# A nanobody against the Citron kinase PH domain

The target is the PH domain of human Citron Rho-interacting kinase: SLHLEGWMKVPRNNKRGQQGWDRKYIVLEGSKVLIYDNEAREAGQRPVEEFELCLPDGDVSIHGAVGASELANTAKADVPYILKMESHPHTTCWPGRTLYLLAPSFPDKQRWVTALESVVA

The starting nanobody (VHH) is: EVQLVESGGGLVKPGGSLRLSCAASGFTVSDYIMFWFRQAPGKEREFVSAILDDGSTTYADSVKGRFTISRDNAKNSLYLQMNSLRAEDTAVYYCVTEMYERGRYGVYWGQGTLVTVSS

Predicted starting complex, target first:
Amino acid sequence: SLHLEGWMKVPRNNKRGQQGWDRKYIVLEGSKVLIYDNEAREAGQRPVEEFELCLPDGDVSIHGAVGASELANTAKADVPYILKMESHPHTTCWPGRTLYLLAPSFPDKQRWVTALESVVA
Amino acid sequence: EVQLVESGGGLVKPGGSLRLSCAASGFTVSDYIMFWFRQAPGKEREFVSAILDDGSTTYADSVKGRFTISRDNAKNSLYLQMNSLRAEDTAVYYCVTEMYERGRYGVYWGQGTLVTVSS
């Protein structure tokens, strides 16, 4: 019954070079991560994306730190607040994706990383 | 074994300066993001500054222009030069690093060094 939710930012493709971010409402419910648009979540709205973290042959890594140049042209002030979820090649949690999340604060990042690691461990 | 040992704290008057040091062992400081955090009495720990693996630096708005983070890779050490100190800078200052090891995120904190800014 693990539950955590909050606003974080996800990468936006940026044709002008500066790494852009879109604000999304992220929900961790049990072993699922649900991503909602920038609007209020609850009025029957479907998530934009949904991930199951714990499939029988899935293997997901949670990274609480990323390298300064890992995302091209990312503002250096944002780097300490970025975490990522990475699907191992043989995982079925979601289709071979790396998902970067920008937390609003360092304590928020730590809370999310701790929760996500506890689910995938 | 990862160890972080801070030093250089003390009592200083407003407007004064201090230089904090952090001796690191068990890892190479230039390979990781290194942080200074601080905790004032009765408050939560707060971000002060970071130096990234590529050498670029970031600061909390409250210290920008007054504090300078740096590292010395030969001595495997992190520093915080604190100038124009104010009473609100009074806190225990912590050297911190984050590591990803074998599928696990770890945050390592030093024991802290006390800075008191008082008339």

The site combines helical target residues, including Ala68, Lys76, Phe106, Lys109 and Gln110, with loop residues such as Gly64 and Pro80. Numbering is sequential along each chain, and residues below belong to the nanobody unless marked as the target's.

All structures and binding effects here are computed and would need experiments to confirm them. Each step modifies the best design so far and is compared with it; substitutions carry forward only where stated.

## The CDR2 and CDR3 contacts

Step 1, p.Ser56Trp/p.Arg104Lys, leaves predicted affinity about the same. In CDR2, Ser56 rests against target Lys76; tryptophan also reaches target Ala77, but Thr58 loses that contact, perhaps an even trade. Either basic residue at CDR3 position 104 only grazes target Glu117.

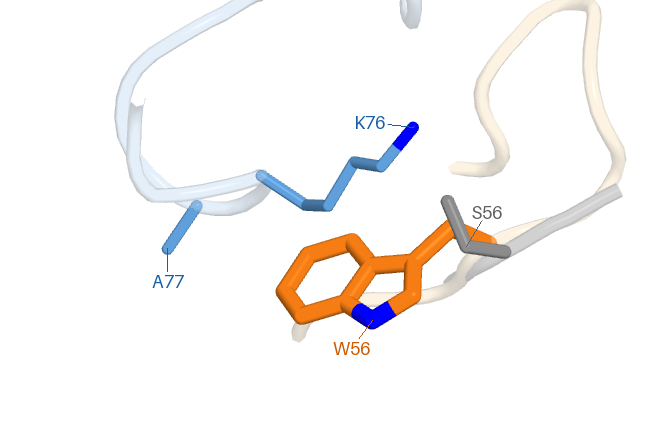
Substitution p.Ser56Trp beside target Lys76 and Ala77, with the old side chain gray, the new orange and target residues blue. In every panel, a dashed line is a polar contact in that particular model; the description keeps to bonds found in a majority of the models.

Step 2, p.Asp53Pro/p.Glu98Asp/p.Tyr100Ala, is predicted to weaken binding greatly. Beforehand, Asp53 hydrogen-bonds to the backbone of target Ala68, Glu98 forms a salt bridge with target Lys109, and Tyr100 lies against target Ile62 and His63. No reliable complex emerges afterward. Proline, which cannot donate a hydrogen bond and constrains the loop, is a plausible cause.

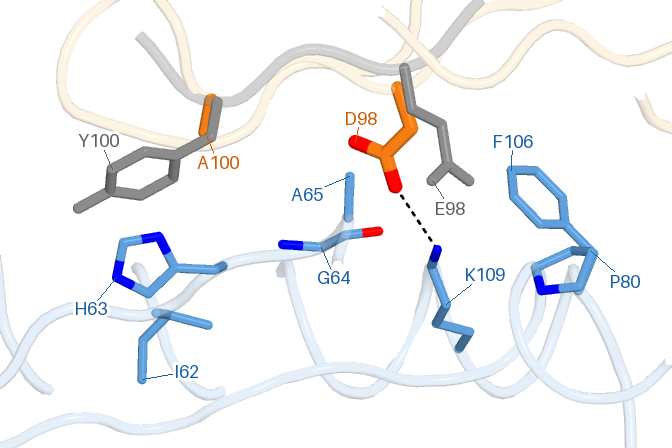
Substitutions p.Glu98Asp/p.Tyr100Ala near target Ile62, His63 and Lys109.

With p.Tyr100Thr/p.Glu101Leu/p.Val107Thr in step 3, predicted affinity increases, and all three CDR3 substitutions are kept. Val107 scarcely reaches target Gln110, whereas threonine hydrogen-bonds to it and meets target Phe106. Neither Thr100 nor Leu101 makes lasting contact, so the tyrosine's packing appears dispensable. Thr107 offers a visible explanation, though its effect is not isolated.

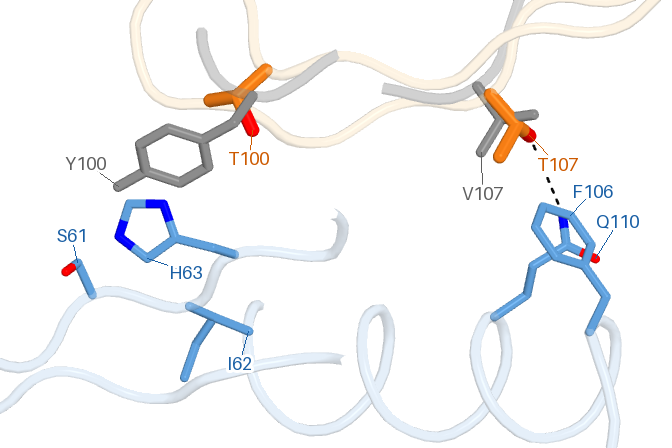
Substitutions p.Tyr100Thr/p.Val107Thr with target Ile62, His63, Phe106 and Gln110.

Predicted affinity decreases in step 4, p.Gly106Val/p.Thr107Glu. Glu107 retains the hydrogen bond to target Gln110 but loses target Phe106, whose ring is a poor partner for a carboxylate. Position 106 stays off the target, although valine could restrict the backbone. Added packing by Asp53 and Thr100 apparently fails to compensate.

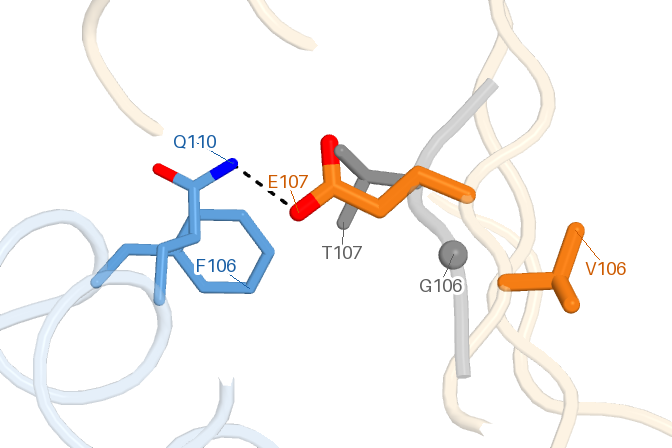
Substitutions p.Gly106Val/p.Thr107Glu near target Phe106 and Gln110.

## Around target Lys76 and Gln110

Step 5, p.Asp54Tyr/p.Arg104Asn, is computed to be highly unfavorable. Asp54 touches target Ala68 and pairs with the positive charge of target Lys76, a salt bridge that tyrosine cannot form. The variant's placement is uncertain, but this loss seems a likelier cause than replacing the peripheral Arg104.

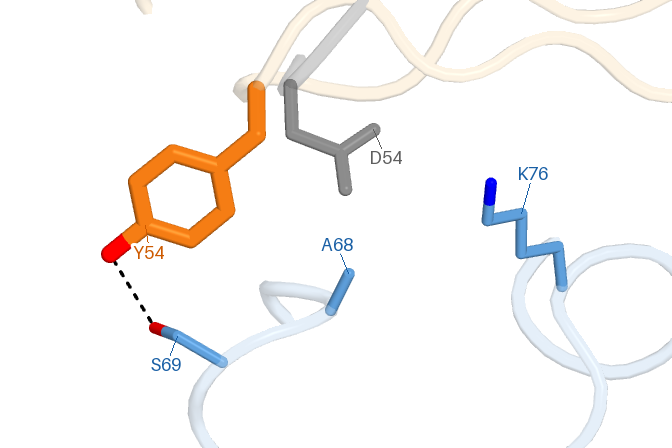
Substitution p.Asp54Tyr beside target Ala68, Ser69 and Lys76.

In step 6, p.Leu52Thr/p.Thr58Tyr/p.Thr107Glu, predicted affinity falls steeply. Leu52 ordinarily nestles among target Ala68, Lys76, Val79 and Pro80, with Thr58 against target Ala77 and Thr107 against target Phe106 and Gln110. With three contact positions altered and no dependable structure, the loss cannot be apportioned.

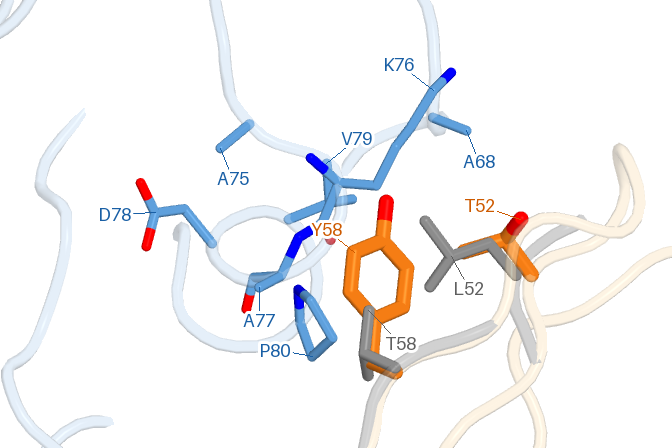
Substitutions p.Leu52Thr/p.Thr58Tyr, overlaid on the earlier design's pose, with target Ala68, Lys76, Ala77 and Val79.

Step 7 combines p.Asp31Arg/p.Leu52Thr and is predicted to weaken binding severely. Asp31 in CDR1 has no persistent target partner, so suspicion falls on replacing the hydrophobic Leu52 with a shorter, more polar residue. The new contacts cannot be established, and the charge reversal may also matter.

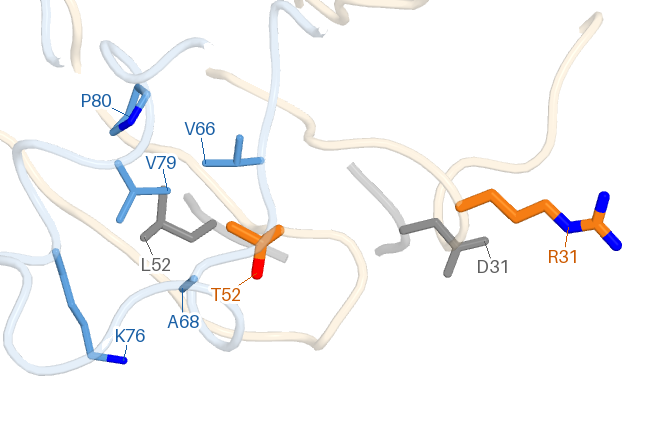
Substitutions p.Asp31Arg/p.Leu52Thr with target Ala68, Lys76, Val79 and Pro80.

For p.Asp31Glu/p.Thr107Val in step 8, predicted affinity rises, and both carry forward. Valine gives up the hydrogen bond but now sits against both target Phe106 and Gln110. Glu31 makes no stable contact, while Asp53 gains one with target Gly67. These small shifts do not clearly explain the gain.

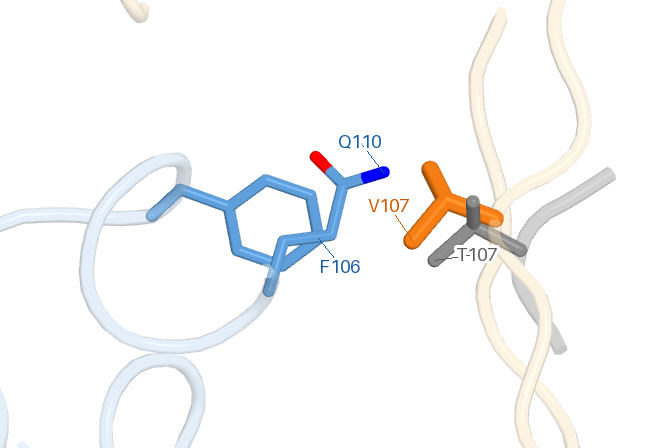
Substitution p.Thr107Val beside target Phe106 and Gln110.

## Target Pro80 and the Phe106 helix

Step 9, p.Phe35Met/p.Ser56Val/p.Arg104His, brings a large decrease in predicted affinity. The ring of Phe35 in CDR1 spans target Pro80 and Phe106, while methionine reaches only the latter. Positions 56 and 104 keep their contacts, and Tyr105 loses target Gln110. A flat aromatic surface probably bridges the two target rings better than a flexible chain.

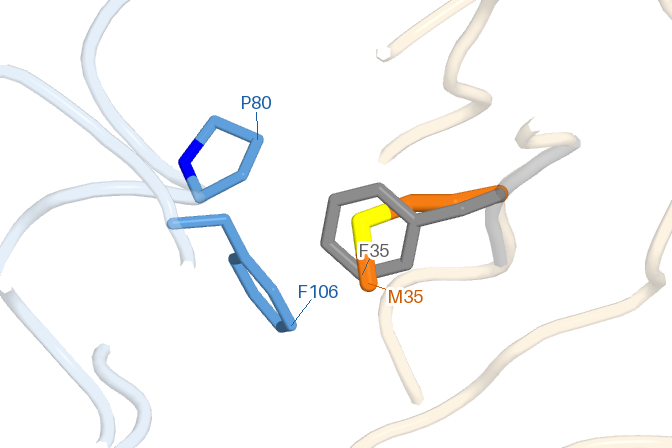
Substitution p.Phe35Met with target Pro80 and Phe106.

Step 10, p.Asp54Asn/p.Thr58Ser/p.Tyr105Leu, is computed to be strongly unfavorable. Tyr105 in CDR3 covers target Gly64, Gln110 and Val113, with a backbone hydrogen bond to target Glu117. Leucine offers less surface, Asn54 lacks the charge for target Lys76, and Ser58 lacks a methyl group. Any could contribute, and the bound arrangement is unresolved.

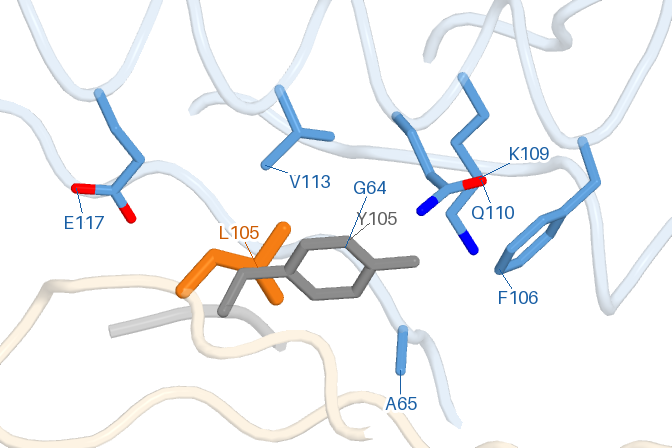
Substitution p.Tyr105Leu among target Gly64, Gln110, Val113 and Glu117.

With p.Ser56Tyr/p.Glu98Leu in step 11, predicted affinity falls sharply. Leu98 preserves packing with target Ala65 and Phe106 but forfeits the salt bridge to target Lys109, and Tyr56 still touches target Lys76. Target Gln110 gains a hydrogen bond from Tyr105 and loses contact with Val107. The missing charge is the likeliest explanation.

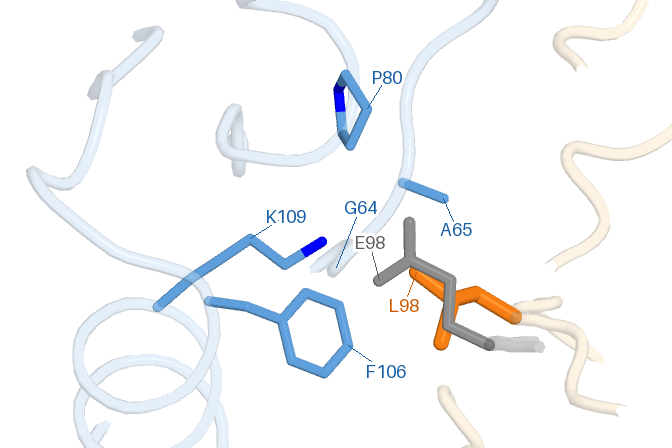
Substitution p.Glu98Leu near target Ala65, Phe106 and Lys109.

Step 12, p.Leu52Thr/p.Gly106Val, is predicted to weaken binding substantially. Thr52 retains target Ala68 but no longer reaches target Lys76, Val79 or Pro80, and Glu98 slips off target Phe106. This suggests that threonine underfills the space leucine occupies. Val106 has no steady partner, although a backbone effect remains possible.

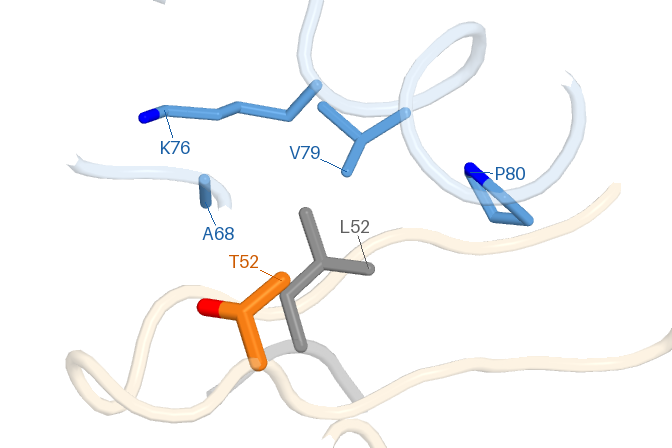
Substitution p.Leu52Thr among target Ala68, Lys76, Val79 and Pro80.

In step 13, p.Thr58Tyr/p.Gly103His/p.Tyr105His, predicted affinity decreases greatly. No trustworthy binding geometry remains. Tyrosine may crowd target Lys76 and Ala77 where Thr58 fits, and the smaller, more polar His105 may cover target Val113 poorly. His103 also adds bulk where glycine only brushes target Glu117.

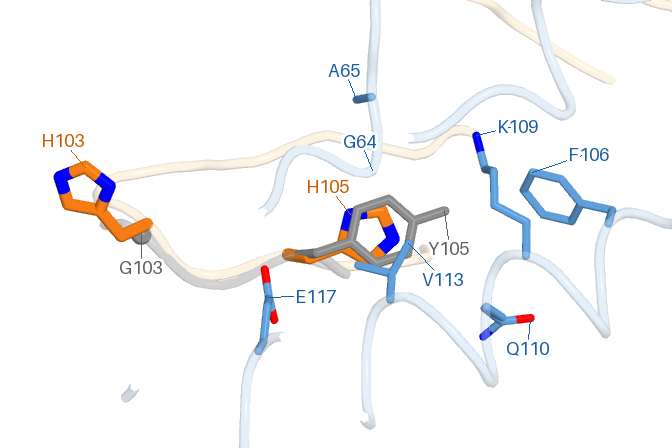
Substitutions p.Gly103His/p.Tyr105His, superimposed on the earlier design's pose, with target Gly64, Val113 and Glu117.

## The salt bridges and their neighbors

Step 14, p.Glu98Asp/p.Val107Thr, is predicted to strengthen binding, and both substitutions are retained. The shorter Asp98 leaves target Ala65 but keeps target Phe106 and the salt bridge to target Lys109, while Thr107 restores its hydrogen bond to target Gln110. That bond or a less flexible acid could account for the gain. Asp98 thus seems unlikely to explain step 2 alone.

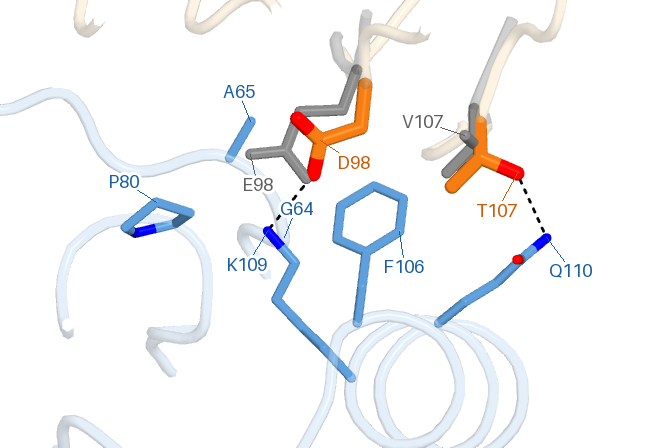
Substitutions p.Glu98Asp/p.Val107Thr with target Phe106, Lys109 and Gln110.

Step 15, p.Asp54Glu/p.Thr58Tyr/p.Thr107Ser, is computed to be very unfavorable. The complex cannot be placed reliably. Glu54 keeps the charge but may overreach target Lys76, Tyr58 adds bulk beside target Ala77, and Ser107 lacks a methyl group that may support packing against target Phe106.

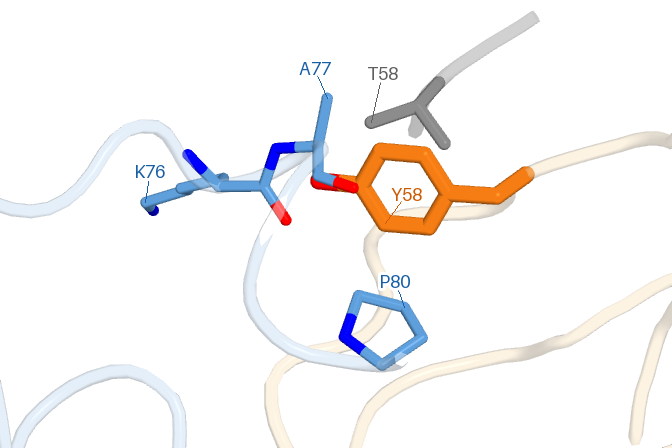
Substitution p.Thr58Tyr near target Lys76, Ala77 and Pro80.

With p.Leu52Thr/p.Asp98Glu/p.Thr100Tyr in step 16, predicted affinity falls far below that of the best design so far. The new interface is undefined. Glu98 and Tyr100 both fit the starting complex, which points toward losing the contacts of Leu52 with target Ala68, Lys76 and Val79.

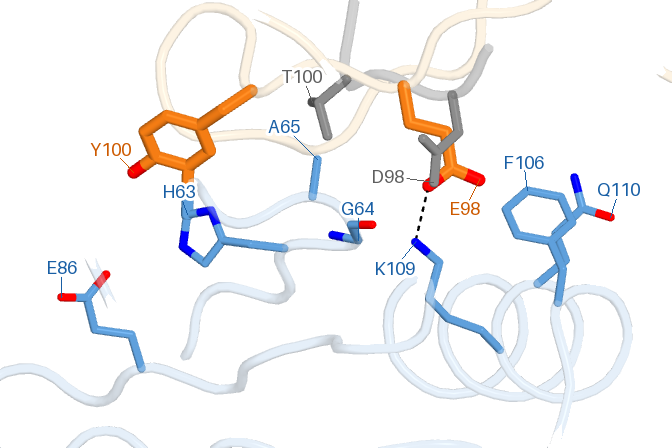
Substitutions p.Asp98Glu/p.Thr100Tyr with target His63, Phe106 and Lys109.

Step 17, p.Leu52Thr/p.Asp98Glu, is predicted to weaken binding drastically, so such a loss does not require Tyr100. Again no credible structure results. Since Glu98 can pair with target Lys109, Thr52 is the stronger suspect, though the longer acid may contribute.

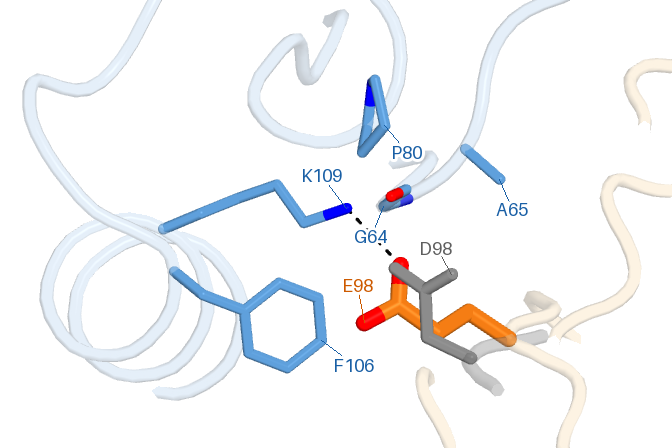
Substitution p.Asp98Glu beside target Ala65, Phe106 and Lys109.

## The interface as a whole

The highest-ranked design comes from step 14 and has far greater predicted affinity than the start, with a confidently modelled interface. It carries p.Asp31Glu/p.Glu98Asp/p.Tyr100Thr/p.Glu101Leu/p.Val107Thr.

Its sequence is: EVQLVESGGGLVKPGGSLRLSCAASGFTVSEYIMFWFRQAPGKEREFVSAILDDGSTTYADSVKGRFTISRDNAKNSLYLQMNSLRAEDTAVYYCVTDMTLRGRYGTYWGQGTLVTVSS

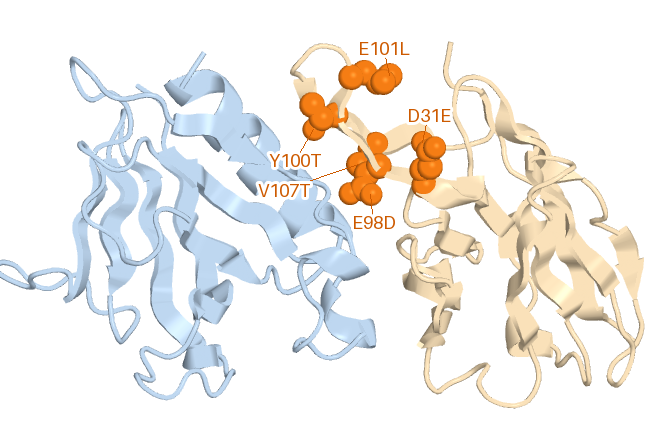
The final complex, with the target pale blue, the nanobody pale orange and side chains that differ from the start as orange spheres.

Because every step combines substitutions, preferences at single positions remain inferences. The predictions favor ample hydrophobic side chains at three places: Leu52 against target Ala68 and Val79, Phe35 across target Pro80 and Phe106, and Tyr105 over target Gly64 and Val113. They also favor an acid facing each of two lysines, with Asp54 at target Lys76 and Asp98 (or glutamate) at target Lys109.

Compact, beta-branched residues suit the remaining contacts: threonine at 58, and threonine or valine at 107. Position 56 can accept bulk, and position 100 needs no ring. The predictions disfavor variants that shorten Leu52, replace the Phe35 or Tyr105 rings, neutralize either acid, or introduce Pro53, Glu54, Tyr58, Val106 or Glu107.